# Reading a nanobody interface, mutant by mutant

The target is a bacterial protein, the restriction system protein Mrr-like N-terminal domain-containing protein.

Target sequence: MEAEVASAITESELYVPLLQILDKAPGGFMTTAAIVVELENLFQPEGIDAEILKNRSDTHFSQKVRNIISHKNVPGNPINDGLVIYHSKRHGLEITDAGRAYLKRKGL

Starting nanobody, numbered sequentially along the chain: QVQLVESGGGLVQPGGRLRLSCAASGFTFKRYAMQWYRQSPGTERELVAAISAGDGFTDYGDSVKGRFTISRDNAKTTVYLEMNSLKPEDTATYYCSAQRGLFEYWGRGTQVTVSS

Structure prediction before any mutation:
């Protein structure tokens, strides 16, 4: 009964929306904070995704967004696959030409 | 029309503190990420701090982490930067920035000078 509370939004469901917002952004770049804002506006997370993380000021949804960076070495992740560049000094993500081409091929 | 107006800059001694404010108008403030950037002559503009709209996620440049605090007041449409333990290296023009998707706005900047 207490078995599971499934997240409504998975990390991989964020990948195409992430590429799409970066593609539209000035210079193809957004800070992590701006990415969180834009993805929150698109997904309007609810339930556990809207809950504040223990001892933090941010939500489980914002953590899922940041986990894209943490999991950058996993096949299928857009950073791993060369669709997005993580700029640690600029604290943000930039779409690559490969990322833009991916969107175009998929009709996205 | 969009305006971002920074204030609170000035001359301060090393080890001192300042609080910058950026008053915003002309857009739905609560829907935007707010950011502070700084630039010294001969250098590129660098991110100082960022705060998201929804959940209050904050991020800081490595050189200011632990010394500076970004916060926002959506009712007053104002973002703040509390600067503690100021160093001569913090001397720069500080710019307020707002971003939401395609839209990116910048203030005109306020000067912070840290000197004896």
């Amino acid at each position: 009964m207490e078995a599971e509370v499934a997240s409504a939004i998975t990390e991989s469901e964020l990948y195409v929306p992430l590429l799409q917002i970066l593609d539209k952004a000035p210079g193809g770049f957004m800070t992590t904070a701006a990415i969180v804002v834009e993805l929150e506006n698109l997904f309007q997370p609810e339930g556990i995704d809207a809950e504040i993380l223990k001892n933090r000021s941010d939500t489980h949804f914002s953590q899922k967004v940041r986990n894209i960076i943490s999991h950058k070495n996993v096949p299928g992740n857009p950073i791993n696959d060369g669709l997005v560049i993580y700029h640690s000094k600029r604290h943000g993500l930039e779409i690559t030409d490969a990322g833009r081409a991916y969107l175009k091929r998929k009709g996205l | 029309q969009v305006q971002l107006v920074e204030s609170g800059g000035g001359l301060v001694q090393p080890g001192g503190r300042l609080r910058l404010s950026c008053a915003a108008s002309g857009f739905t403030f609560k829907r935007y990420a707010m950011q502070w950037y700084r630039q010294s002559p001969g250098t590129e503009r660098e991110l100082v701090a960022a705060i998201s709209a929804g959940d209050g996620f904050t991020d800081y440049g490595d050189s200011v982490k632990g010394r500076f605090t970004i916060s926002r007041d959506n009712a007053k449409t104002t973002v703040y930067l509390e600067m503690n333990s100021l160093k001569p290296e913090d001397t720069a023009t500080y710019y307020c920035s707002a971003q939401r998707g395609l839209f990116e706005y910048w203030g005109r900047g306020t000067q912070v000078t840290v000197s004896s």

All structures and outcomes here are computed, not measured in the lab.

## The CDR2 loop

Q: What do F57S and Q99E do together?

A: The mutant is predicted to bind worse than the start, which remains the parent sequence. There, Phe57 in CDR2 lies against target Thr32, Ala33 and Arg66, while Gln99 in CDR3 meets target Ala34. The mutant cannot be placed reliably, so the cost could come from the lost ring, the added charge or both.

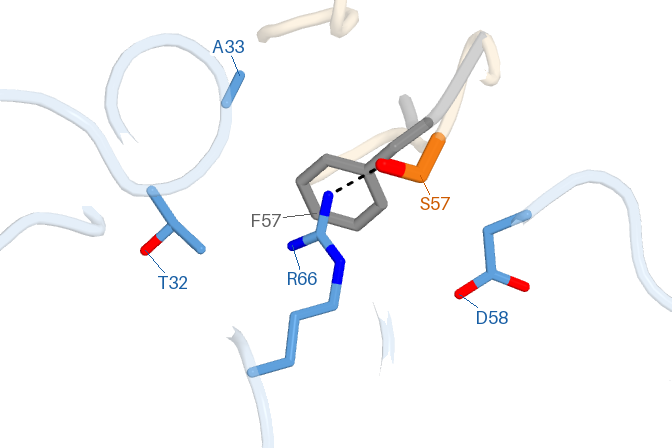
F57S near target Thr32, Ala33 and Arg66, with the old side chain gray, the new one orange and target residues blue. Dashes in these pictures mark polar contacts in a single prediction; the text follows the consensus of the predictions, so the two can differ.

Q: How does the charge reversal D55R fare?

A: Computed binding goes down. Binder Asp55 sits close to the like charges of target Glu40 and Asp58, but also hydrogen-bonds to target Thr59 and Ser62. The arginine's contacts are uncertain. Its length may outweigh any benefit from a complementary charge.

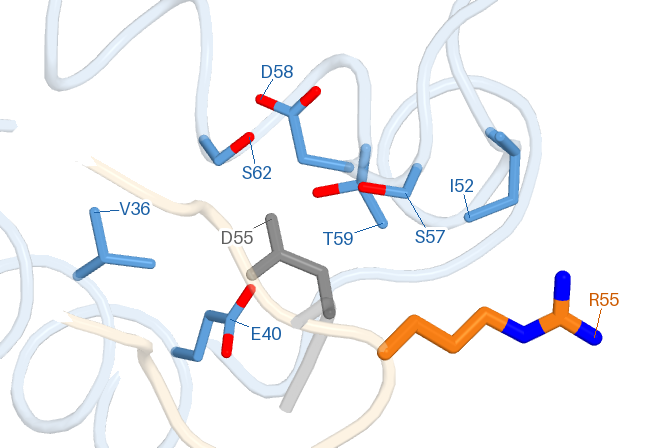
D55R beside target Glu40, Asp58, Thr59 and Ser62.

Q: What about D55N, paired with A50S?

A: This mutant comes out behind in the prediction. Asparagine keeps roughly the shape of binder Asp55 without its charge, and serine adds a hydroxyl where binder Ala50 grazes target Ala33. With no dependable model of the new complex, the contacts leave the loss unexplained.

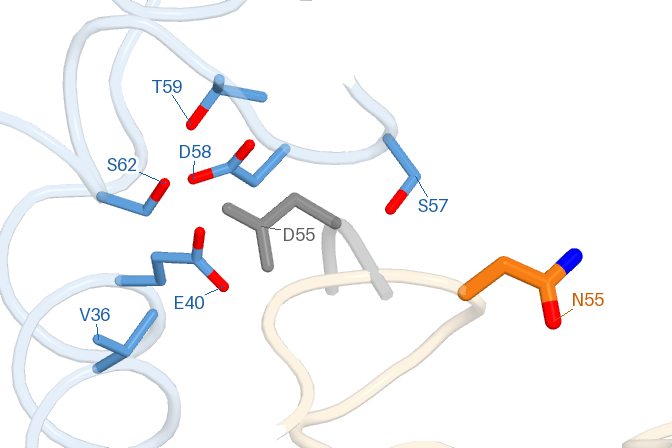
D55N laid onto the parent's pose, near target Glu40, Asp58, Thr59 and Ser62.

Q: What is the effect of D59H, at the end of CDR2?

A: It gives a poorer predicted binder. Binder Asp59 rests against target His91 and hydrogen-bonds to it. Histidine is bulkier and lacks the negative charge, either of which might upset that pairing, though the mutant's placement is unclear.

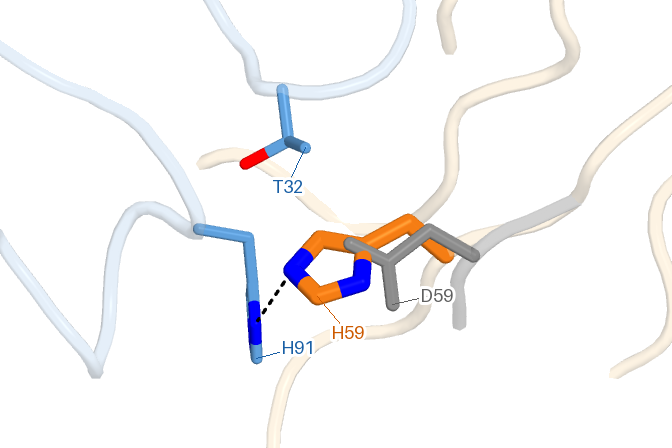
D59H with target Thr32 and His91.

Q: How do D55S and G56N work in combination?

A: Computed binding goes up, and this mutant becomes the parent sequence. Binder Ser55 holds no steady contact in this model, but the acid beside target Glu40 and Asp58 is gone. Where binder Gly56 only brushes target Ser57, Asn56 hydrogen-bonds to target Glu40 and leans on Thr59.

Elsewhere, binder Glu46 and Leu47 pick up target Lys89, and binder Ala33 trades target Val37 for target Ala33. Reduced repulsion and the new contacts may both help, but neither substitution can be credited alone.

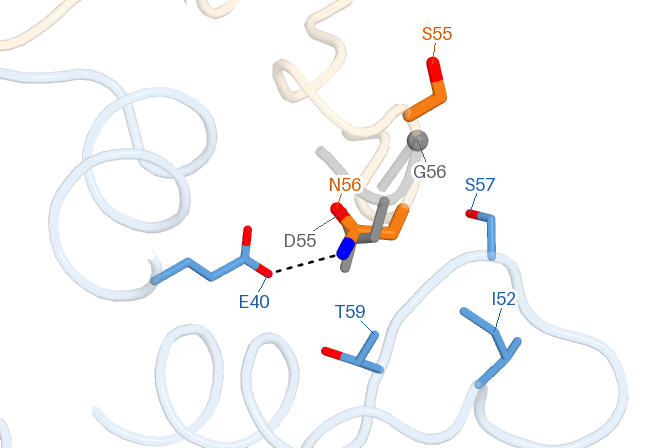
D55S and G56N near target Glu40, Ser57 and Thr59, with the old binder laid onto the new pose.

## CDR3 beside target Lys24

Q: What happens with L102P?

A: It is predicted to be advantageous and is carried forward. Binder Leu102 lies against target Lys24, whereas Pro102 only skims Lys24, Ala25 and Pro26 of the target. Lighter contact does not explain a gain. Proline restricts the backbone, so it may hold CDR3 in a useful shape.

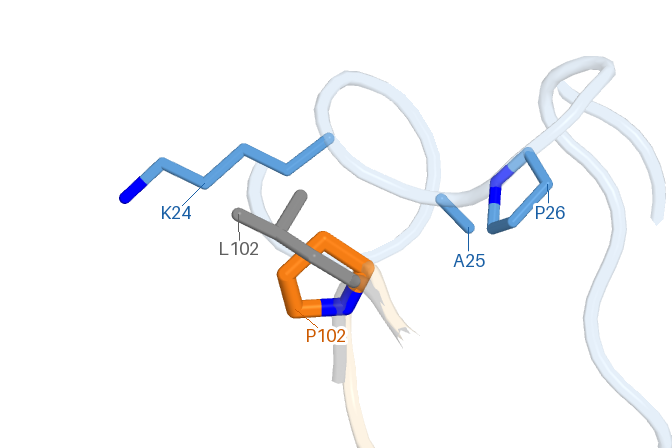
L102P beside target Lys24, Ala25 and Pro26.

## CDR2 and CDR1 around target Ala33

Q: How does the pair S52D and N56F fare?

A: It is predicted to bind far worse. Binder Ser52 lightly touches target Ala33 and Val37, and aspartate there puts a negative charge near target Glu40. Binder Phe56 reaches target Ile52 and makes backbone hydrogen bonds to Ser57 and Asp58, but gives up the asparagine's bond to Glu40. Binder Phe57 also loses target Val36. Repulsion and lost contacts plausibly outweigh the additions.

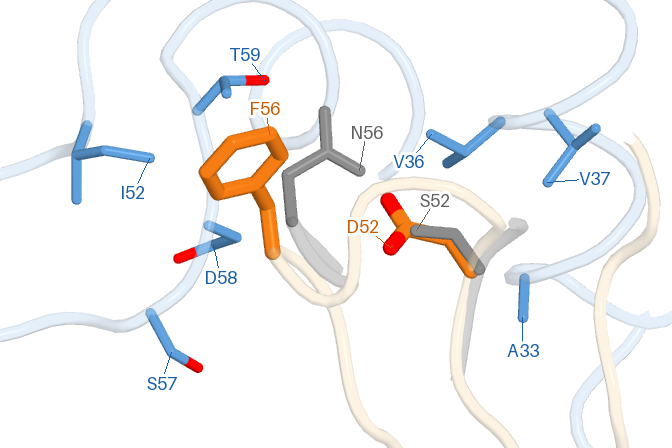
S52D and N56F among target Ala33, Val37, Ile52, Ser57 and Asp58.

Q: And a positive charge at the same position, S52R?

A: Computed binding drops sharply. The light contacts of binder Ser52 give way to a complex with no trustworthy arrangement. Since mutants with either charge here fall behind, the site may simply need a small, neutral side chain.

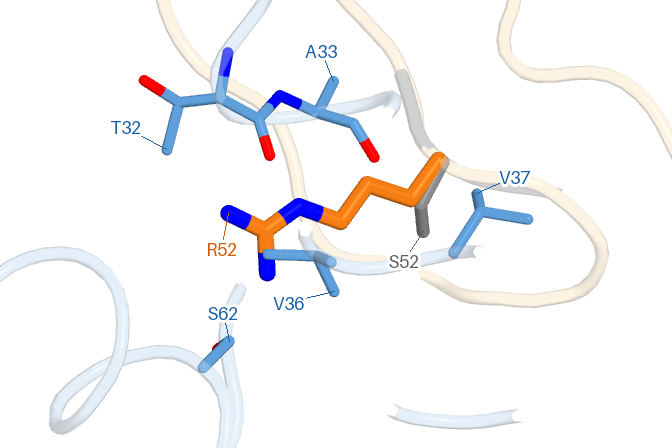
S52R laid onto the parent's pose, near target Ala33, Val36 and Val37.

Q: What does F57S do on its own?

A: It is predicted to be very damaging. In the parent sequence, Phe57 spans target Thr32, Ala33, Val36, Asp58, Ser62 and Arg66. Serine offers just a hydrogen bond to Arg66, and binder Asn56 loses target Glu40 and Thr59. New contacts from binder Ser52 and Ser55 do not compensate, suggesting that the ring's broad surface anchors the loop.

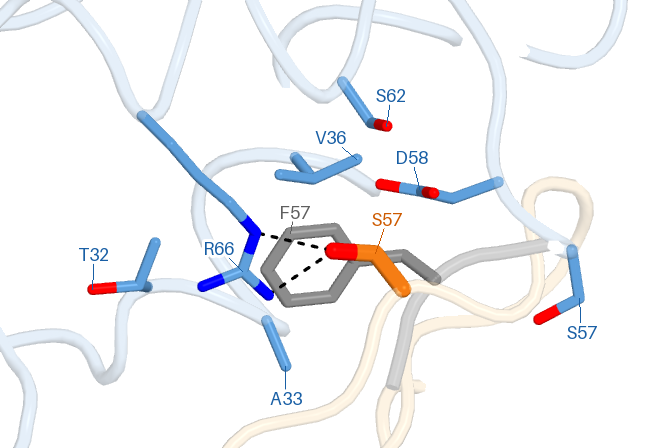
F57S among target Thr32, Ala33, Val36, Asp58, Ser62 and Arg66.

Q: What about F57I, together with Q35N in CDR1?

A: The mutant comes out far behind in the prediction. Binder Gln35 touches and hydrogen-bonds to target Thr31, which the shorter asparagine may not reach. Isoleucine keeps binder position 57 hydrophobic but replaces a flat ring with a branched chain. The new contacts are unresolved, and either change could be responsible.

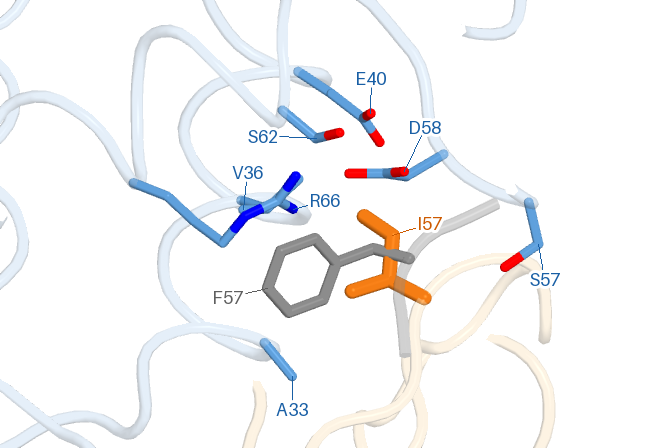
F57I near target Ala33, Val36, Ser62 and Arg66.

Q: What follows from combining N56G with F57S?

A: The result is a much poorer predicted binder. It lacks both the amide that bonds to target Glu40 and the neighboring ring, and finds no convincing position on the target. F57S is already costly alone, so the glycine's share is unclear.

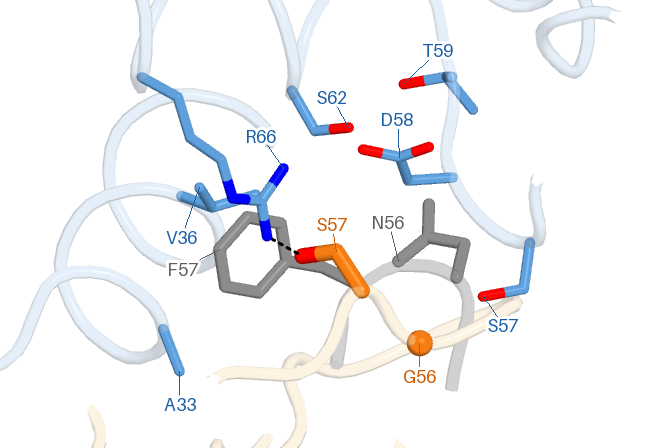
N56G and F57S near target Val36, Asp58, Thr59 and Arg66.

## Across the three loops

Q: What do R31S and Y32F do in CDR1?

A: The mutant is predicted to bind better, and both substitutions join the parent sequence. Binder residue 31 only grazes target Val37 as either arginine or serine, and residue 32 has no steady contact with or without its hydroxyl. The contacts do not account for this gain.

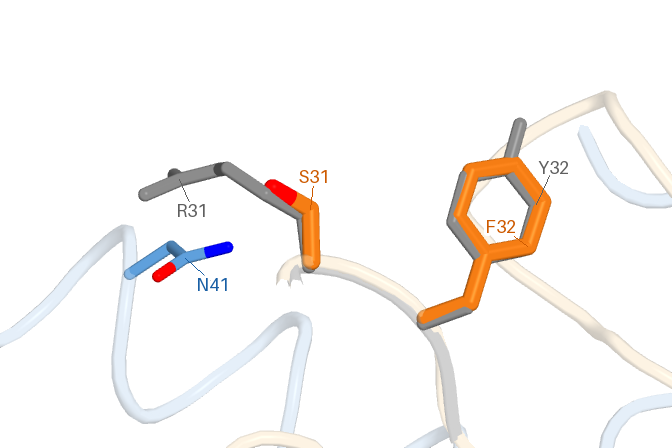
R31S and Y32F with target Asn41.

Q: How does N56G fare alongside R100Q in CDR3?

A: Computed binding goes down. Binder Arg100 forms a salt bridge with target Glu38, which neutral glutamine scarcely reaches. Binder Gly56 makes a backbone hydrogen bond to target Ser57 in place of the asparagine's contacts with Glu40 and Thr59. Although binder Ser55 takes over bonding to Glu40, binder Thr58 loses its bonds to target Ser57 and Arg66. Both loops may contribute to the loss.

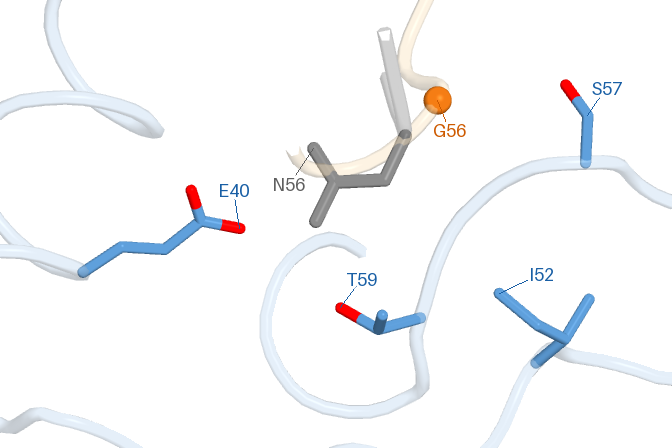
N56G beside target Glu40, Ser57 and Thr59.

Q: What happens with A33N and F57L?

A: Together they are predicted to be severely damaging. Binder Ala33 in CDR1 nestles against target Ala33 and Ala34, where a larger, polar asparagine may not fit. Leucine probably covers less of the target than binder Phe57 does. The modelled complex is too uncertain to check either idea.

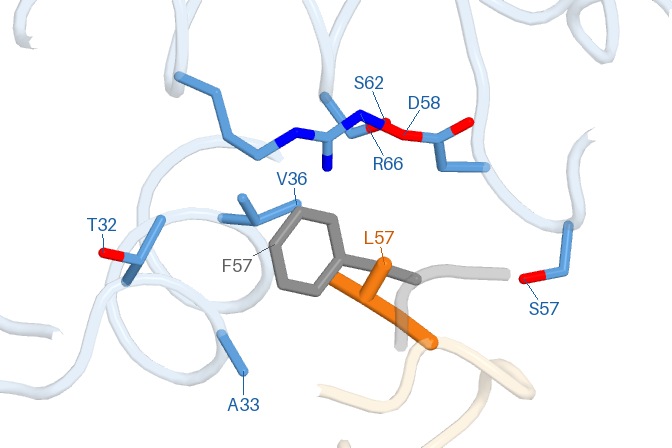
F57L among target Thr32, Ala33, Val36 and Arg66.

Q: What does the acid-to-amide change D59N do?

A: This mutant is predicted to bind far worse. In the current parent's model, Asp59 forms a salt bridge with target Arg66 as well as its hydrogen bond to His91. The asparagine's contacts cannot be assigned, but its similar size points to the missing charge as the likely cause.

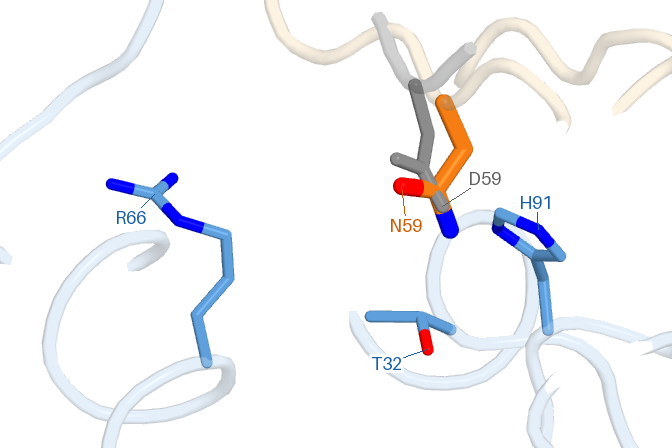
D59N with target Thr32, Arg66 and His91.

Q: How do A53G in CDR2 and G101L in CDR3 fare?

A: They come out behind in the prediction. Binder Leu101 keeps the glycine's backbone hydrogen bond to target Glu38 and adds packing against target Ile21, Lys24, Ala25, Met30 and Glu38. However, trimming binder Ala53 loosens its contact with target Val37. Binder Asn56 and Arg100 also lose their packing against target Thr59 and Glu38, respectively. The added surface apparently does not repay these losses.

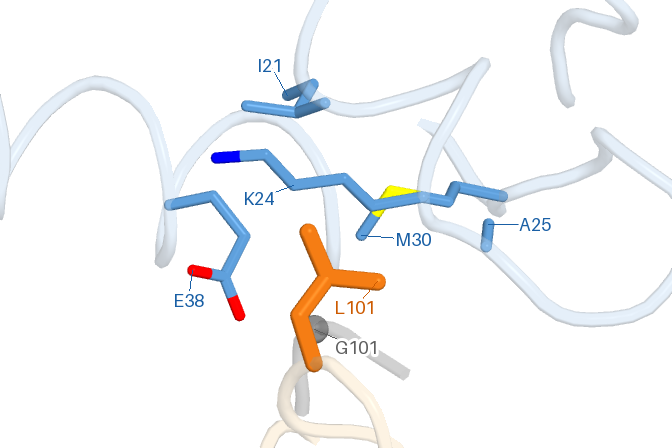
G101L among target Ile21, Lys24, Ala25, Met30 and Glu38.

Q: What about I51Y in CDR2 with E104L in CDR3?

A: This is a better predicted binder, and it becomes the parent sequence. Binder Glu104 hardly meets target Pro26, whereas leucine settles against its nonpolar ring. Binder Tyr51, like the isoleucine it replaces, only brushes target Ala33.

Binder Ser52 gains packing with target Ala33 and Val36, and binder Leu47 with target Thr31, while binder Ala33, Gln35 and Glu46 each lose some. The leucine offers the most direct explanation, but its effect is not isolated.

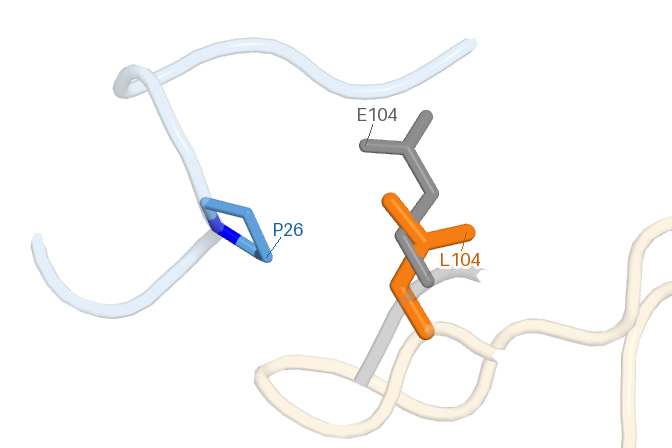
E104L beside target Pro26.

## CDR2 from target His91 to Thr59

Q: What does the hydrophobic substitution D59I do?

A: Computed binding falls. Isoleucine touches target Ala33 and His91 but cannot make the aspartate's hydrogen bond to His91. As with histidine and asparagine here, the acid is lost, and nonpolar contact seems an inadequate replacement.

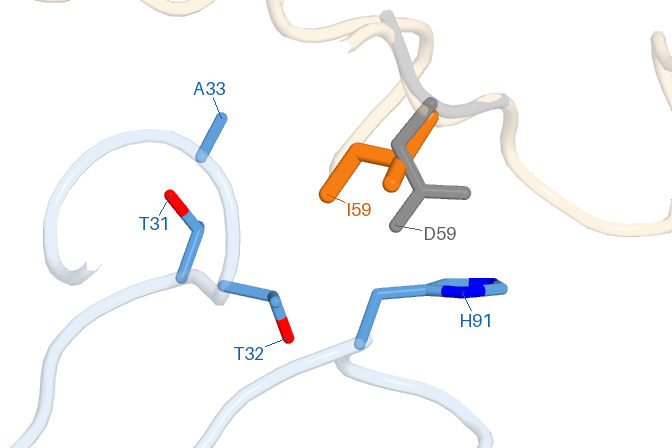
D59I near target Thr31, Thr32, Ala33 and His91.

Q: How does S55G fare with F57S?

A: The mutant lands far behind in the prediction. In this parent sequence, Ser55 hydrogen-bonds to target Glu40 and Thr59 through both side chain and backbone. Glycine removes its hydroxyl, while F57S removes the ring next door. No reliable complex emerges, and losing the ring could be reason enough.

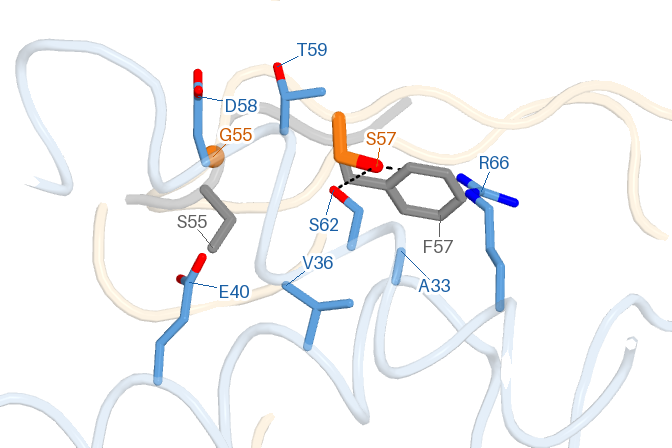
S55G and F57S near target Ala33, Glu40, Thr59 and Arg66.

## The whole interface

The best design carries R31S, Y32F, I51Y, D55S, G56N, L102P and E104L. It is predicted to bind far better than the start, and its interface is modelled with confidence.

Final sequence: QVQLVESGGGLVQPGGRLRLSCAASGFTFKSFAMQWYRQSPGTERELVAAYSAGSNFTDYGDSVKGRFTISRDNAKTTVYLEMNSLKPEDTATYYCSAQRGPFLYWGRGTQVTVSS

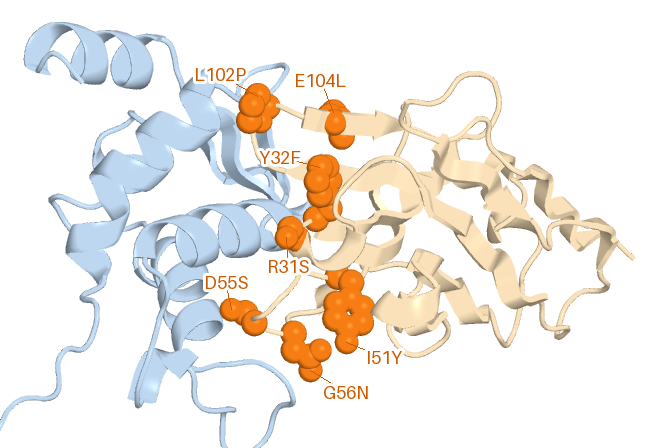
The final complex, with the target pale blue, the binder pale orange and side chains that differ from the start as orange spheres.

The predictions most clearly favor an aromatic ring at binder position 57 and an acid at 59. Phe57 covers target Thr32, Ala33, Asp58 and Arg66, while binder Asp59 bonds to target His91. Every mutant that replaces either falls behind.

Around these, the predictions favor small, neutral binder residues: Ser52 against target Ala33 and Val36, and polar Ser55 and Asn56 bonding around target Glu40, Ser57 and Thr59. Evidence from paired substitutions, which is less direct, supports a small Ala33 in the binder, Gln35 reaching target Thr31, a positive Arg100 at target Glu38 and a hydrophobic Leu104 on target Pro26. Binder Pro102 and the Ser31 and Phe32 pair are favored for reasons the contacts do not reveal.

On the same computed evidence, a binder should avoid charged residues at position 52, arginine at 55, and extra hydrophobic bulk that comes at the expense of existing contacts.